The target is a bacterial aspartyl protease.

Target sequence: MGITNATLKMKNPVDPSRIFEGIFLVDTGAQYSVLPRRVWEQLGLKPQRTQKFSLADGTVIERPIGSAFVEFKDVESATQVVLGEEGDSAILGVVTLETFGLVMNPFTRELLPAHLML

Starting nanobody sequence: QVQLVESGGGLVQAGGSLRLSCAASGFTFTIGYMAWFRRAPGKEREFVAAIHTSRPIIFYTDSVKGRFTISRDHAKNTVSLQMNSLRPEDTAVYYCAALVVRPYGLRFVEEIYWGQGTRVTVSA

A model of the two together, with the target as the first chain:
Amino acid sequence: MGITNATLKMKNPVDPSRIFEGIFLVDTGAQYSVLPRRVWEQLGLKPQRTQKFSLADGTVIERPIGSAFVEFKDVESATQVVLGEEGDSAILGVVTLETFGLVMNPFTRELLPAHLML
Amino acid sequence: QVQLVESGGGLVQAGGSLRLSCAASGFTFTIGYMAWFRRAPGKEREFVAAIHTSRPIIFYTDSVKGRFTISRDHAKNTVSLQMNSLRPEDTAVYYCAALVVRPYGLRFVEEIYWGQGTRVTVSA
Repeated sequence: MGITNATLKMKNPVDPSRIFEGIFLVDTGAQYSVLPRRVWEQLGLKPQRTQKFSLADGTVIERPIGSAFVEFKDVESATQVVLGEEGDSAILGVVTLETFGLVMNPFTRELLPAHLML
Repeated sequence: QVQLVESGGGLVQAGGSLRLSCAASGFTFTIGYMAWFRRAPGKEREFVAAIHTSRPIIFYTDSVKGRFTISRDHAKNTVSLQMNSLRPEDTAVYYCAALVVRPYGLRFVEEIYWGQGTRVTVSA
């Protein structure tokens, strides 16, 4: 699998002066973007619900879900994010890409316009 | 035990059509995408088309848009490539691929499984 990184700004939706800018792994298999603990604590994000996730060995973990503003290439959107643990990767997931109208071809690793449906 | 079996290749005149099929079996993890690649003589394998197994997401390389159509039969776990308006430059061995997605923490590891290929020859 090829790996593509993206630089994102993440912001607290209720206090947008709280910003984190950093490199995220673009992961076409991940539904939600993931913020490591240090990142979402710096932003002051609050959990809104929990989500169960399955690991490759069948183990089930739970992580809280919050909301963030995200800026990519001077475009801003709102997205749900996983409020991760310190060992979790910083991930840009499909939900966030779709808020920008984008999809990644996982074979070529190209970001392409998505054909959204109503 | 994982298998991808292609069929439908052959010799065709330019302007003609062929339909390739690929049957997937033995997968224990979710297949995220099924795809077609091709390798022309003296060239590297190149992406042709892909289809997501559950979402309405399809990709084509530019040179085949409007001529090739990828589709999936959910009941038979097969993917097909309808190739119309064939050109001599479409001559290649066509490979079916399955992209398997496995969770690893909160990220995913993607693995590509390949078929043996089916030969398509387009004569002038």

All structures and binding outcomes here are computed, and none comes from an experiment.

A50W replaces a small CDR2 residue of the binder (numbered sequentially along the chain) that rests against target F107. The variant is predicted to bind far less strongly than the parent sequence, meaning the best design so far. It cannot be placed reliably on the target; tryptophan probably fills space that the target's ring needs.

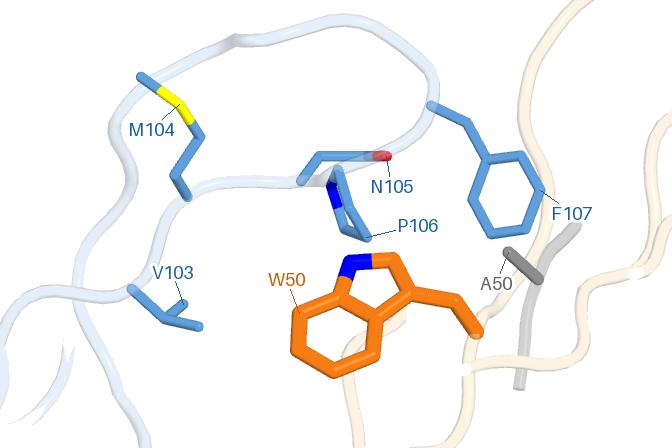
A50W, with the old side chain gray, the new one orange and target residues V103 to F107 blue. Here and below, any dashes link polar atoms that lie close in one sampled model; some don't hold up in repeat predictions, and the text doesn't count them.

In T53V/R55G/R102S/F108R, two of the original residues make steady contacts: R55 forms a salt bridge with target E98, while F108 lies against target G29 and A30 and has a backbone hydrogen bond to target D27. Together the mutations weaken the modelled interaction. Binder R108 bonds to the backbone of target G29, but the links to target E98 and D27 disappear, perhaps outweighing new packing by binder Y104.

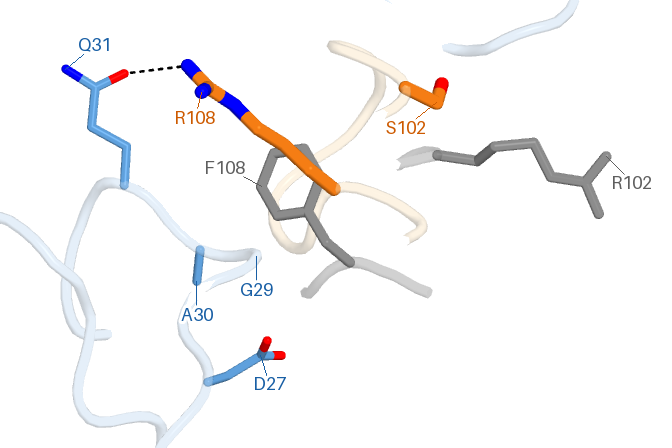
F108R and R102S, with target D27, G29, A30 and Q31.

Y33N/I112Y changes two residues that touch target F107, with binder Y33 also reaching target P106. The predicted effect on binding is unfavorable. Those contacts persist, and binder Y112 even adds a hydrogen bond to the backbone of target P106, so the contacts do not explain the decline.

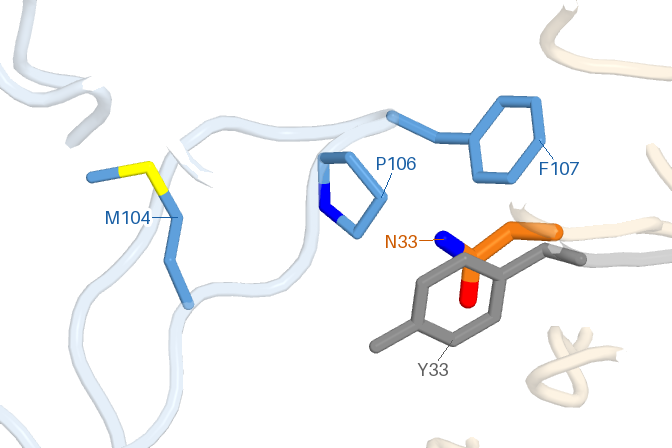
Y33N, with target M104, P106 and F107.

A35M/F59H/P103F/L106Y spans several patches. Binder A35 meets target F107, binder F59 covers target V103 to N105 and L112, binder P103 grazes target S54 to A56, and binder L106 sits among target V34, F53, I61, R63 and D88. Predicted affinity is severely compromised. No dependable complex emerges; crowding by the larger side chains is plausible, but no single mutation can be blamed.

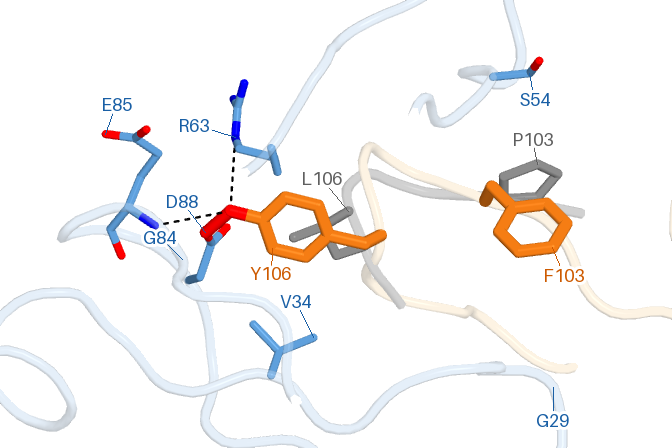
L106Y and P103F, with target V34, S54, R63 and D88.

S54N/R55G/L106P/F108R alters binder S54, which has no steady contact, along with the salt-bridging R55 and the CDR3 packing residues L106 and F108. The prediction is a steep decline from the parent sequence. The salt bridge is gone, and the new proline touches only target F53 and V82. Proline probably fills this pocket poorly and constrains the loop, and a hydrogen bond from binder R108 to target Q31 seems too little to compensate.

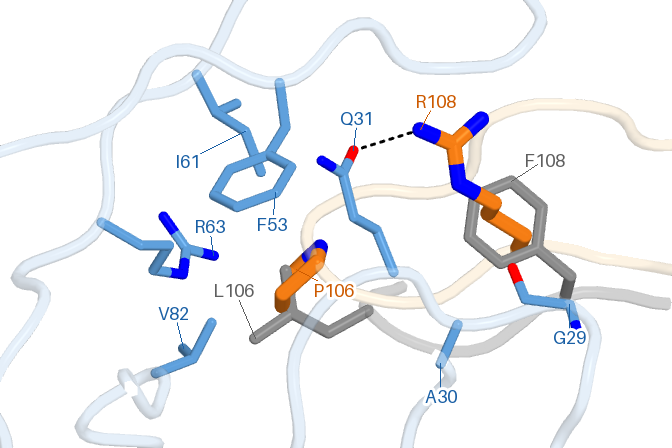
L106P and F108R, with target G29, Q31, F53 and V82.

Y33L/F59T/P103S/L106N changes the binder residues lying against target F107, V103, L55 and F53, respectively, the third only lightly. This variant is expected to bind much less strongly than the parent sequence. Its placement is uncertain, but putting small polar groups at two largely hydrophobic contacts, binder positions 59 and 106, is a likely cost.

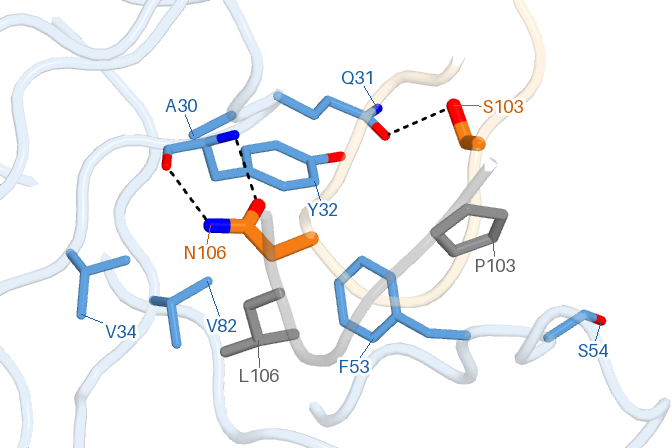
L106N and P103S, with target V34, F53, S54 and V82.

F59W enlarges the CDR2 ring that covers target V103, M104, N105 and L112. This mutation alone greatly weakens the predicted interaction. Tryptophan keeps the first three contacts but trades target L112 for P106. The patch apparently selects for shape as well as hydrophobicity, so even an exchange of aromatic rings can be costly.

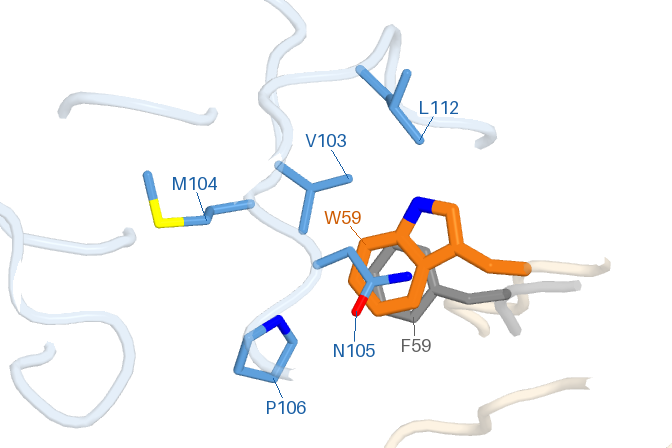
F59W, with target V103 to P106 and L112.

R55F/F59Y/R107F/I112R changes that same ring and the partner of target E98, plus binder R107, which leans on target L25 and I91, and binder I112, beside target F107. The computed effect is strongly unfavorable. With no trustworthy structure, the reasons are conjecture: a salt bridge is removed, and polar groups arrive at two hydrophobic contacts.

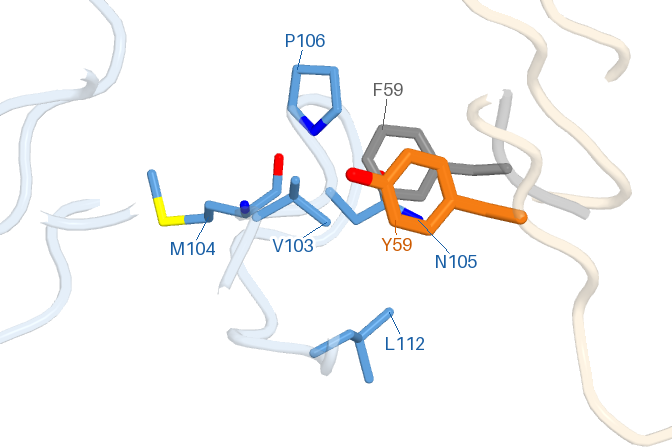
F59Y, with target V103 to P106 and L112.

G105L adds a side chain to a CDR3 glycine that just brushes target L55. Modelled affinity is reduced. The leucine settles against target L55 and binder R107 gains a salt bridge to target D27, but the contact with target L25 and the backbone hydrogen bond of binder F108 are lost. The added bulk may shift the loop.

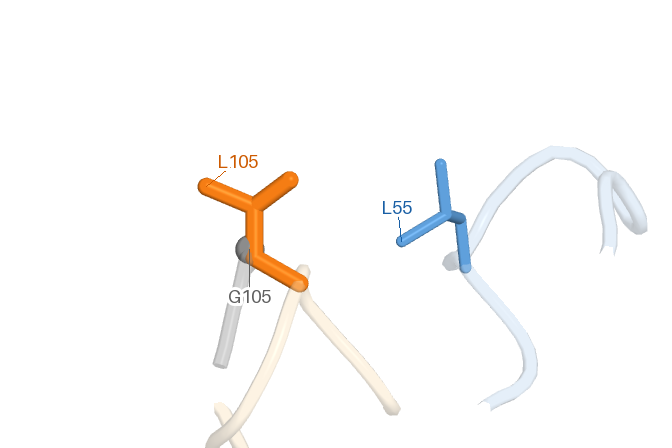
G105L, with target L55.

T30S/R55G/Y104R/F108R replaces binder T30 and Y104, neither in steady contact, together with R55 and F108, the partners of target E98 and D27. Predicted binding falls below that of the parent sequence. Binder R108 bonds to the backbone of target G29, while the salt bridge is again missing. Every variant carrying R55G/F108R has declined, which casts suspicion on the pair without separating its members.

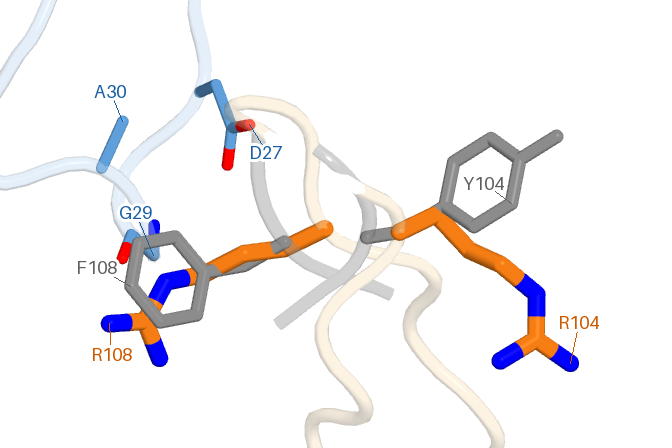
F108R and Y104R, with target D27, G29 and A30.

G32R/F108D changes a CDR1 glycine with no steady contact and the phenylalanine beside target D27, G29 and A30. The variant is predicted to bind more strongly and becomes the parent sequence. Binder R32 grazes target T28 and G29, and binder D108 and G105 make backbone hydrogen bonds with target G29 and S54, respectively. Binder R107 leaves target L25 and forms a salt bridge with target D27. CDR3 may be better seated, though neither mutation can be credited alone.

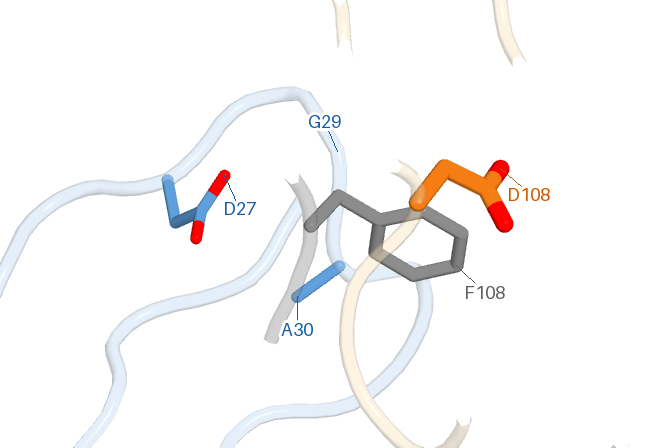
F108D, with target D27, G29 and A30.

L99E/D108R replaces a CDR3 leucine lying against target P106 and F107, and reverses the new charge beside target G29. The pair sharply weakens the modelled interaction. The contacts survive and hydrogen bonds are even added, so lost contacts are not the explanation. Burying glutamate against nonpolar rings may be costly, and arginine at binder position 108 again accompanies a decline.

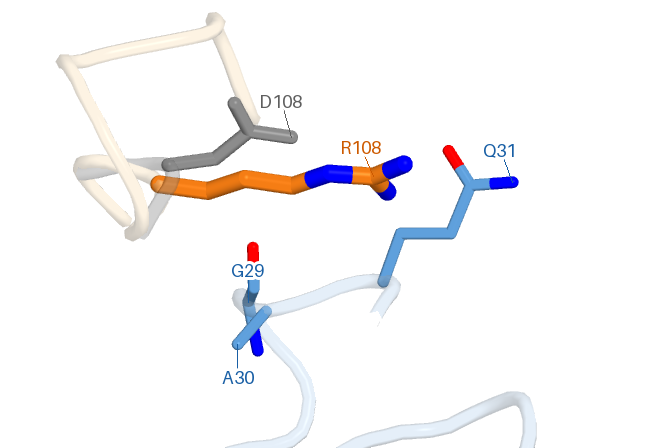
D108R, with target G29, A30 and Q31.

L106I moves the branch point of a side chain now touching target V34, F53, V82 and D88. The predicted effect is favorable, and the mutation is carried forward. Isoleucine keeps the three hydrophobic partners and drops target D88, while binder F29 and P103 gain contact with target A56. Its shape probably suits the nonpolar part of the pocket better.

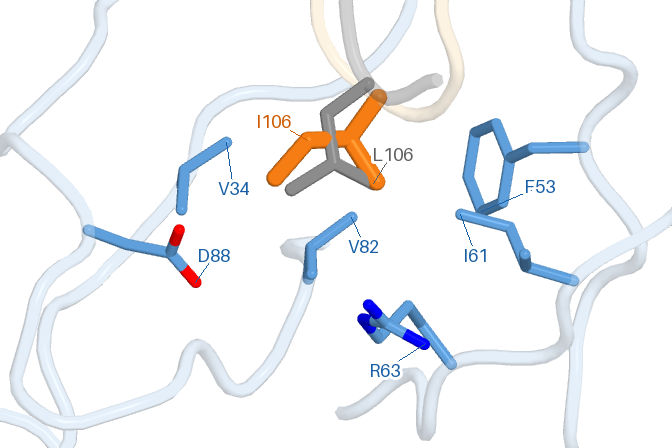
L106I, with target V34, F53, V82 and D88.

In F29Y/L99N/V101L/Y104R, the original F29 touches target A56, binder L99 touches target P106 and F107, binder V101 has no steady partner, and binder Y104 shares a backbone hydrogen bond with target S54. Computed affinity is improved, and all four mutations join the parent sequence. Binder N99 retains the leucine's contacts, while the other three only skim the target. The gain may be indirect, since binder R32 now rests on target T28 and binder E110 bonds to the backbone of target G29.

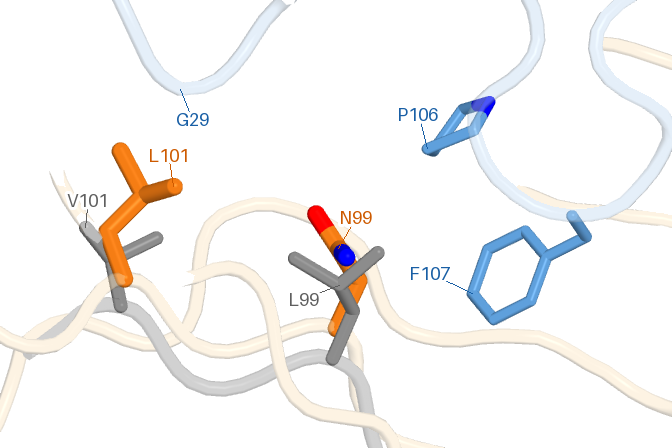
L99N and V101L, with target G29, P106 and F107.

R32S/Y33M/R55L/P56S replaces the arginine now hydrogen-bonded to target T28, the tyrosine on target P106 and F107, the arginine paired with target E98 and a proline against target M117. The prediction is a decline from the parent sequence. Methionine preserves the tyrosine's contacts, but binder S32 and L55 lose their partners and binder S56 makes only glancing contact. The missing polar bonds are a likely cause.

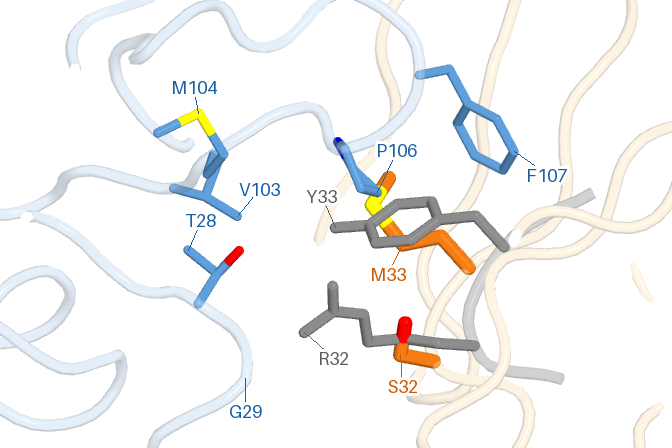
Y33M and R32S, with target T28, G29, P106 and F107.

E110Y removes a CDR3 glutamate that hydrogen-bonds to target T28 and G29 but sits near the like charge of target D27. The variant is expected to bind less strongly than the parent sequence. Tyrosine turns to target P106 instead, and binder R32 and N99 each lose some packing. The glutamate's hydrogen bonds seem to be worth more than relief from the repulsion.

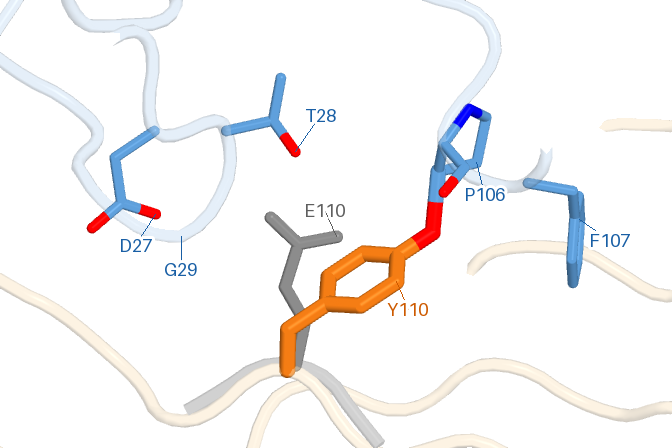
E110Y, with target D27, T28, G29 and P106.

The best design overall carries F29Y/G32R/L99N/V101L/Y104R/L106I/F108D and is predicted to bind far better than the starting nanobody, with a confidently modelled interface.

Final sequence: QVQLVESGGGLVQAGGSLRLSCAASGFTYTIRYMAWFRRAPGKEREFVAAIHTSRPIIFYTDSVKGRFTISRDHAKNTVSLQMNSLRPEDTAVYYCAANVLRPRGIRDVEEIYWGQGTRVTVSA

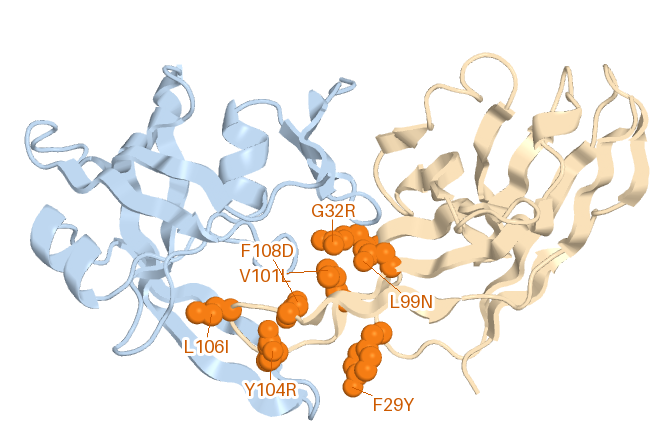
The final complex, with the target pale blue, the binder pale orange and the mutated side chains as orange spheres.

The predictions favor a binder that surrounds target P106 and F107 with Y33, F37, F47 and I112, while the small A35 and A50 leave room. Binder position 99 accepts neutral leucine or asparagine. Two other patches appear sensitive to shape: binder position 59 prefers phenylalanine against target V103 to N105 and L112, and binder position 106 prefers isoleucine against target V34, F53 and V82.

The favored polar contacts are salt bridges from binder R55 and R107 to target E98 and D27, respectively, hydrogen bonds from binder R32, D108 and E110 to the target's T28–G29 segment, and a backbone bond from binder G105 to target S54. Single mutations argue against tryptophan at binder positions 50 and 59, leucine at 105 and tyrosine at 110. Combined mutations warn, less specifically, against losing binder R55 or placing glutamate at 99, proline or polar residues at 106, or arginine at 108.